Student: The target is a thioesterase superfamily protein from Hoyosellaceae: MADTYKCQVEVRWGDSDMLGHVNNTKFIEYAQEARVRFIAENFGHAFTAGKAVVVRHLEADFERPLFTESGPVTVELEVLTIGTSSFTIRHRVFDNAGQRAGALTAVLVAFSTTSNSSRPLEPAEREGLEAYLVTEE

The starting nanobody, numbered sequentially along its chain, is: EVKLVESGGGLVQPGGSLRLSCAASGFTVSDMFMGWYRQTPGKQRDLVADITIRDSLHYGDSVKGRFTISRDNTKNTVYLQMNSLKPEDTAVYYCAAIDFGGFIIPYWGQGTQVTVSS

Here is the predicted structure of the unmutated complex.
């Protein structure tokens, strides 16, 4: 059974305009905060000198508005695919009433700063991702 | 040039307290994910606590309620306040900074030893 990673992210007053409407670009920031925490918790121990990951592609759907009062939001993360050097994370953003407000999909690539090129995922990185890998029904 | 220097480790009795410091240079600590990890011999580094660029705090289950991470932007320093220390907290503690500007690149300090024993 695949786990779903859940992370609460605060909505700051500075995220919103004067009418309380959260700027859509902040959905990307909420997803990024959750993704950073996910990586830090689940395979940050695999990071060694010269290793990195890079976001290659990001898609976002803004489905419902968020307001200052919608926080804290919950961001749910699941791994959709794991390739040799890449993986795909689905982010779903929920308001504090549990209503989905948006969805984001990011493709990340394992990268070597030493060779300045993509690299295979390390076994420990792969293991951390596999715990959250969603299997098709 | 990103540099992290940990300090404040040492020997302490069970139930005691220590405060670790991570002095950063070459970047502003509020611009990066900052975290503390710990490692015992033969084991992987475990996340102890982190603070994100949005000031969100997170703690490992074994340290919740006993440890507090904080950031002082005027000193460009991240702290770990460790209270009610237990023998199982004995480890080398590492400060980490993770850059998410276009790459997710970890930077590590040299580590500081914490030993909890009677």
């Amino acid at each position: 059974m695949a786990d779903t990673y859940k992370c609460q992210v605060e909505v700051r007053w500075g995220d919103s305009d004067m009418l309380g409407h959260v700027n859509n670009t902040k959905f990307i920031e909420y997803a990024q905060e959750a993704r950073v925490r996910f990586i830090a918790e689940n395979f940050g121990h695999a990071f060694t000198a010269g290793k990195a990951v890079v976001v290659r592609h990001l898609e976002a759907d803004f489905e419902r508005p968020l307001f200052t009062e919608s926080g804290p939001v919950t961001v749910e993360l699941e791994v959709l695919t794991i390739g040799t050097s890449s993986f795909t994370i689905r982010h779903r953003v929920f308001d504090n009433a549990g209503q989905r407000a948006g969805a984001l999909t990011a493709v990340l690539v394992a990268f070597s700063t030493t060779s300045n090129s993509s690299r295979p995922l390390e076994p420990a990185e792969r293991e951390g991702l596999e715990a959250y890998l969603v299997t098709e029904e | 040039e990103v540099k992290l220097v940990e300090s404040g480790g040492g020997l302490v009795q069970p139930g005691g307290s220590l405060r670790l410091s991570c002095a950063a240079s070459g970047f502003t600590v509020s611009d990066m994910f900052m975290g503390w990890y710990r490692q015992t011999p033969g084991k992987q580094r475990d996340l102890v606590a982190d603070i994100t660029i949005r000031d969100s705090l997170h703690y490992g289950d074994s340290v919740k309620g006993r440890f507090t991470i904080s950031r002082d932007n005027t000193k460009n320093t991240v702290y770990l306040q460790m209270n009610s220390l237990k023998p199982e907290d004995t480890a080398v503690y590492y400060c980490a900074a993770i850059d998410f500007g276009g790459f997710i690149i970890p930077y590590w300090g040299q580590g500081t030893q914490v030993t909890v024993s009677s």

Tutor: All the structures and binding outcomes here are computational estimates, and none has been measured.

Student: The binder's R54 forms salt bridges with the target's D15, E29 and E33, and also touches its E10, R12 and Y30. Does R54D make a weaker binder?

Tutor: Yes, it is predicted to be weaker, so R54 stays. The variant has no reliable pose, but a negative charge facing three acidic side chains probably turns attraction into repulsion.

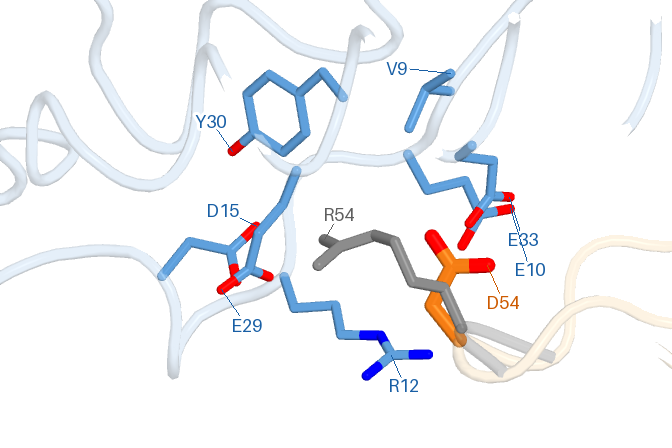
R54D is overlaid on the earlier pose, with the old side chain gray, the new one orange and target residues, including D15, E29 and E33, blue. Dashes in these pictures mark polar contacts in a single prediction; the text follows the consensus of the predictions, so the two can differ.

Student: The binder's F33 rests against the target's V36 and A40. Would F33V hurt binding?

Tutor: Yes, it's predicted to hurt, and we keep F33. The new contacts are uncertain, though valine may be too short to cover this hydrophobic patch of helix.

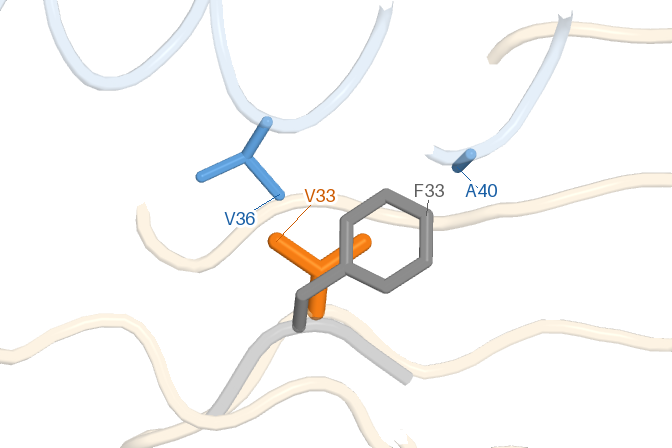
F33V is shown with target residues V36 and A40.

Student: In CDR3, F103 lies against the target's V54 and F111. Does F103I improve on the working design?

Tutor: No, predicted binding is on a par, so F103 remains. Isoleucine keeps the contact with target V54 and loses F111, which suggests the ring is dispensable.

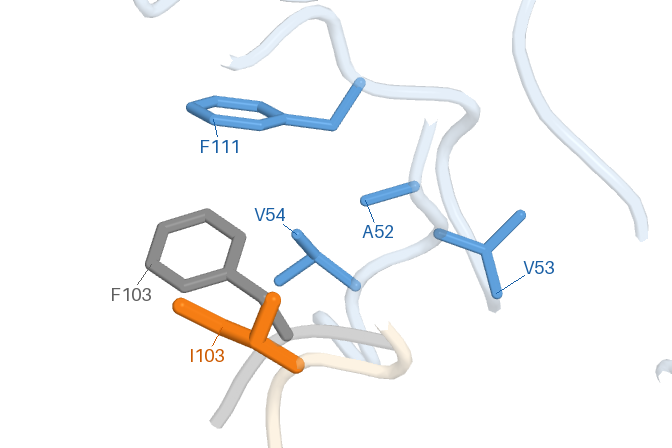
F103I appears beside target residues A52, V53, V54 and F111.

Student: F33W puts a larger ring where phenylalanine meets the target's V36 and A40. Which binds more strongly, this variant or the working design?

Tutor: The working design, by prediction, so it stands. No dependable pose emerges, but tryptophan may be too bulky to sit against the helix.

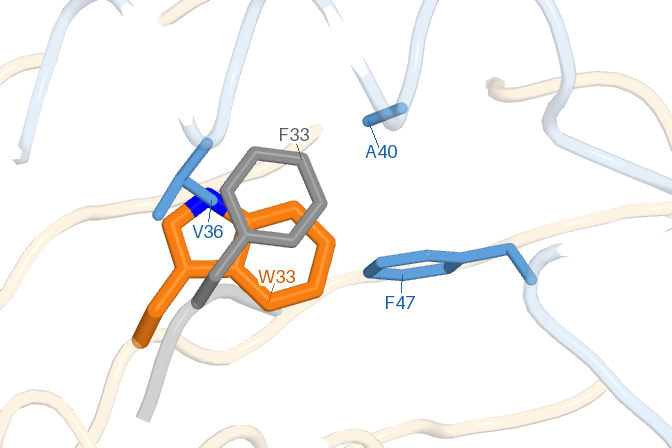
F33W is drawn with target residues V36, A40 and F47.

Student: S56 in CDR2 hydrogen-bonds to the target's E33 and R37. What's S56I likely to do to binding?

Tutor: Likely diminish it, so we leave it out. Without a trustworthy pose, I can only infer that a branched, hydrophobic side chain fits poorly beside those charged residues.

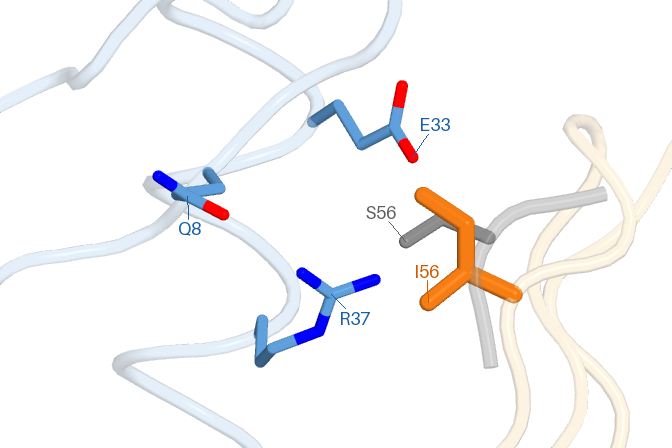
S56I is shown near target residues Q8, E33 and R37.

Student: T52, also in CDR2, touches the target's E33 and hydrogen-bonds to it. Does T52S weaken the binder?

Tutor: In fact it is predicted to be far stronger, and it becomes the working design. Serine keeps both interactions. The binder's F33 and D50 now press against target R37, and its Y37 meets target A40, although its H58 loses a hydrogen bond to target E41. Removing threonine's methyl group may let the surrounding surface settle closer to the helix while preserving the hydroxyl.

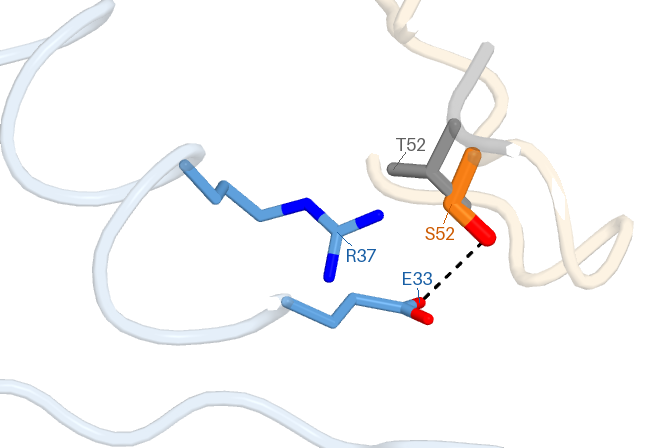
T52S appears with target residues E33 and R37.

Student: The binder's D50 now lies against the target's R37 and forms a salt bridge with it. Does D50Y improve binding?

Tutor: Yes, predicted binding improves, and we carry it forward with T52S. Tyrosine touches and hydrogen-bonds to both R37 and E41 of the target. Framework Y37 also gains a hydrogen bond to the backbone of target A40. A ring with a polar tip, spanning two helix residues, seems to outweigh the lost salt bridge.

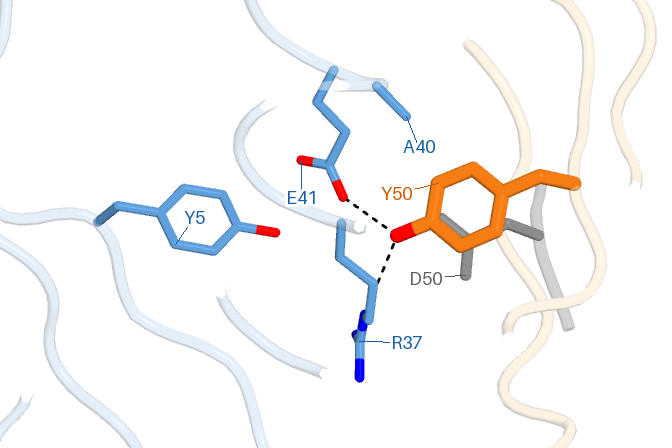
D50Y is drawn among target residues Y5, R37, A40 and E41.

Student: The binder's R54 still pairs with the target's D15 and E29, but sits near its positive R12 and K26. How does R54S rank against the working design?

Tutor: The working design is expected to bind more strongly, so arginine stays. Serine makes just a hydrogen bond to target E33, and binder D55 loses its salt bridge with target R12. Arginine's reach and charge apparently more than repay any repulsion.

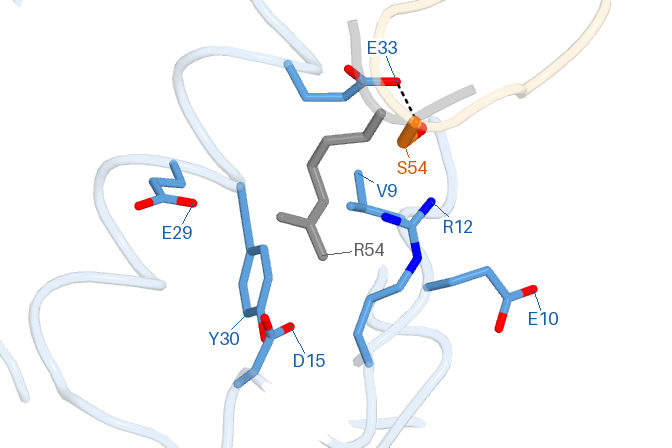
R54S is shown with target residues including R12, D15, E29 and E33.

Student: At this point the binder's F103 leans on the target's V54. What should F103N do?

Tutor: Likely nothing to binding, and we don't adopt it. Asparagine still touches target V54 and adds a hydrogen bond to the backbone of V55. This strand seems to accept either a polar or a hydrophobic neighbour.

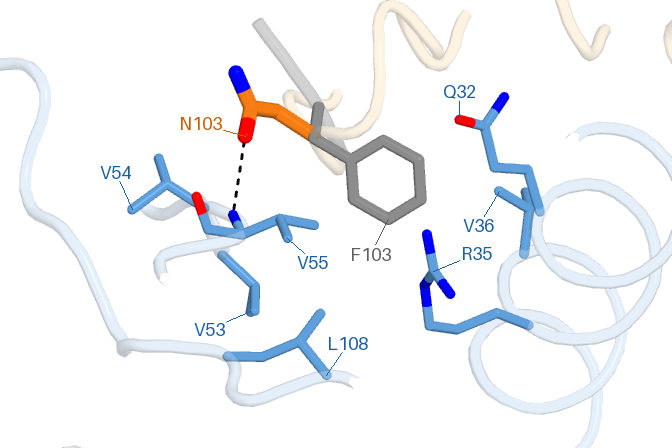
F103N appears near target residues including V53, V54 and V55.

Student: S56G removes the binder hydroxyl that hydrogen-bonds to the target's E33 and R37. Would that hurt?

Tutor: No, it likely has no real effect, and we retain serine. Glycine hardly reaches either residue, so those bonds appear optional. That suggests the trouble with isoleucine here is its bulk or hydrophobicity, more than the missing hydroxyl.

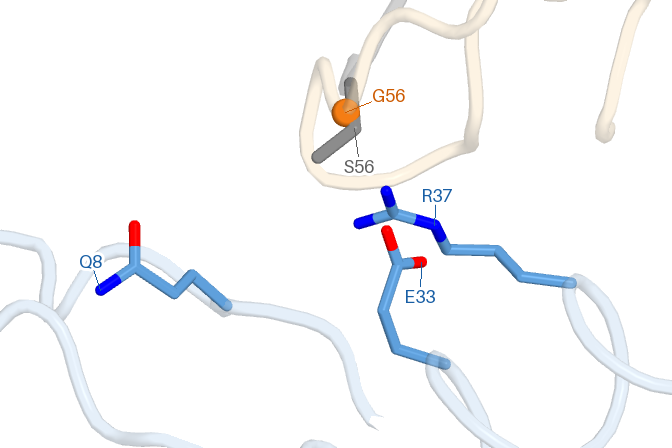
S56G is drawn beside target residues Q8, E33 and R37.

Student: P106 in CDR3 sits against the target's F47. Does P106R bind better than the working design?

Tutor: No, predicted binding declines sharply, so proline stays. Arginine finds no stable partner, and the binder shifts position. Its F33 and Y37 lose their hold on target A40, while new contacts form with target V36, F47 and T48. Proline probably supplies both a hydrophobic contact and a loop shape that a flexible, charged residue cannot maintain.

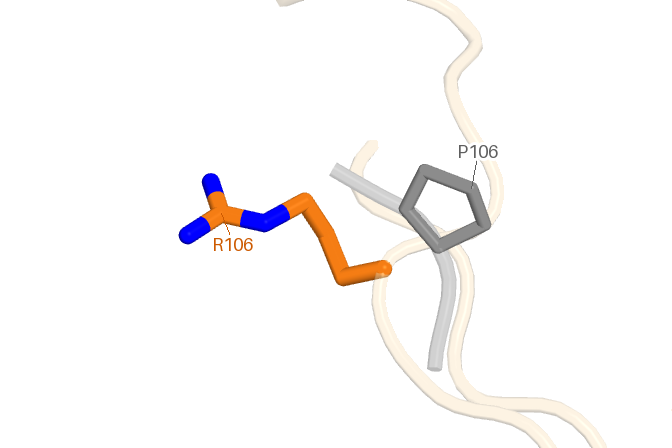
P106R is shown with the old binder laid onto the new pose and no target residue close enough to draw.

Student: Next door, the binder's I105 touches the target's A52. Which is stronger, I105L or the working design?

Tutor: Neither; they look equivalent in the predictions, and I105 remains. Leucine also touches target A52, as one might expect from a hydrophobic side chain of the same size.

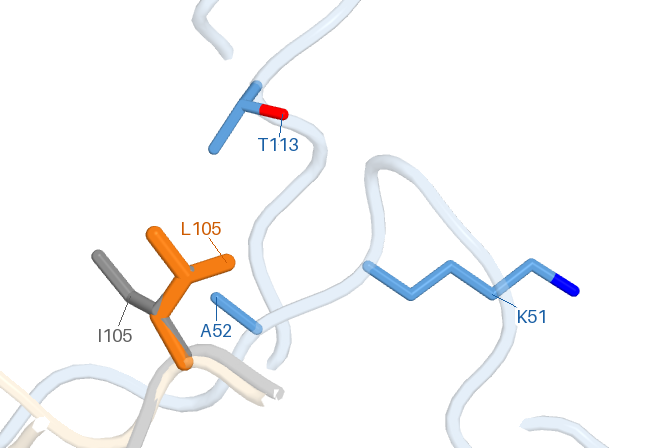
I105L appears with target residues K51, A52 and T113.

Student: F100 in CDR3 currently contacts the target's Q32. What's the F100V mutation likely to do to binding?

Tutor: Likely enhance it, so it joins the working design. Valine touches both Q32 and V36 of the target, and binder F103 takes over from I105 in contacting target A52. The smaller side chain may seat the loop more comfortably against the helix, though these modest contact changes don't fully explain the gain.

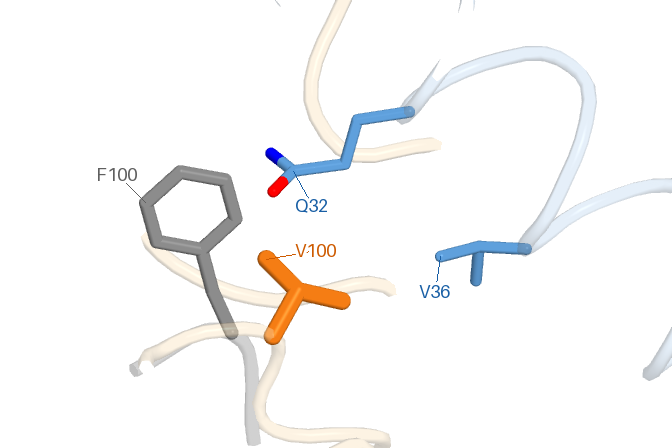
F100V is drawn with target residues Q32 and V36.

Student: The binder's F33 still covers the target's V36 and A40. Does F33L make a weaker binder?

Tutor: Not weaker, just equivalent by prediction, so we stay with phenylalanine. Leucine keeps both contacts and adds target R37. Valine and tryptophan fare worse, albeit on the starting design, so the site seems to suit a hydrophobic side chain between those two in size.

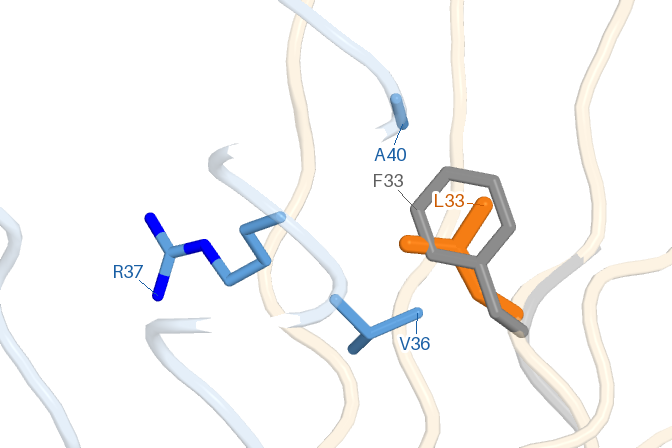
F33L is shown beside target residues V36, R37 and A40.

Student: The binder's S52 hydrogen-bonds to the target's E33 and touches its R37. Would S52Y hurt?

Tutor: Yes, it's predicted to hurt, and serine is kept. Tyrosine lies against target E33, V36 and R37 but gives up the hydrogen bond, and binder D55 loses its salt bridge with target R12. Since serine also outranks threonine, a small hydroxyl-bearing residue probably fits best.

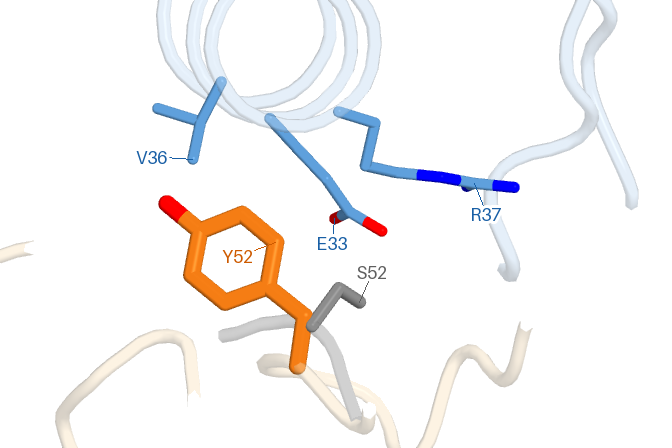
S52Y appears among target residues E33, V36 and R37.

Student: D99 in CDR3 has no consistent contact with the target. Does D99T improve binding?

Tutor: No, computed binding is about level, so the working design is unchanged. Threonine only grazes target V36. Binder G102 gains a backbone hydrogen bond with target V55, while binder R54 loses one to target E33, so the changes elsewhere may cancel out.

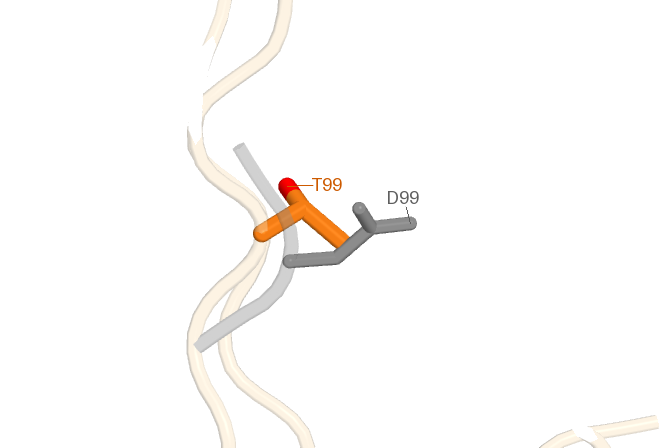
D99T is shown with no target residue near enough to draw.

Student: Which design ranks highest overall?

Tutor: The T52S/D50Y/F100V variant, which has a confidently modelled interface and is predicted to bind far better than the start: EVKLVESGGGLVQPGGSLRLSCAASGFTVSDMFMGWYRQTPGKQRDLVAYISIRDSLHYGDSVKGRFTISRDNTKNTVYLQMNSLKPEDTAVYYCAAIDVGGFIIPYWGQGTQVTVSS

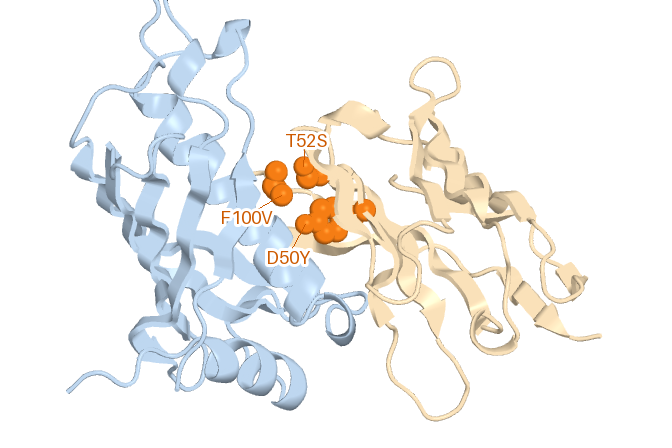
The whole final complex shows the target in pale blue and the binder in pale orange, with side chains that differ from the start as orange spheres.

Student: So what does this target want from a binder?

Tutor: The predictions favor a close fit along the target helix from Q32 to E41. On the binder, that means a small serine at 52 bonding to target E33, tyrosine at 50 spanning target R37 and E41, valine at 100, and phenylalanine or leucine at 33 over target V36 and A40. They also favor arginine at 54, reaching the target's acidic D15 and E29, and proline at 106 against target F47. Binder I104 pairs backbone to backbone with target V53, though no variant tests it.

Binder positions 99, 103 and 105 tolerate the substitutions tried, and 56 can be serine or glycine. The predictions argue against aspartate or serine at 54, extra bulk at 52 or 56, a side chain as small as valine or as large as tryptophan at 33, and above all arginine at 106.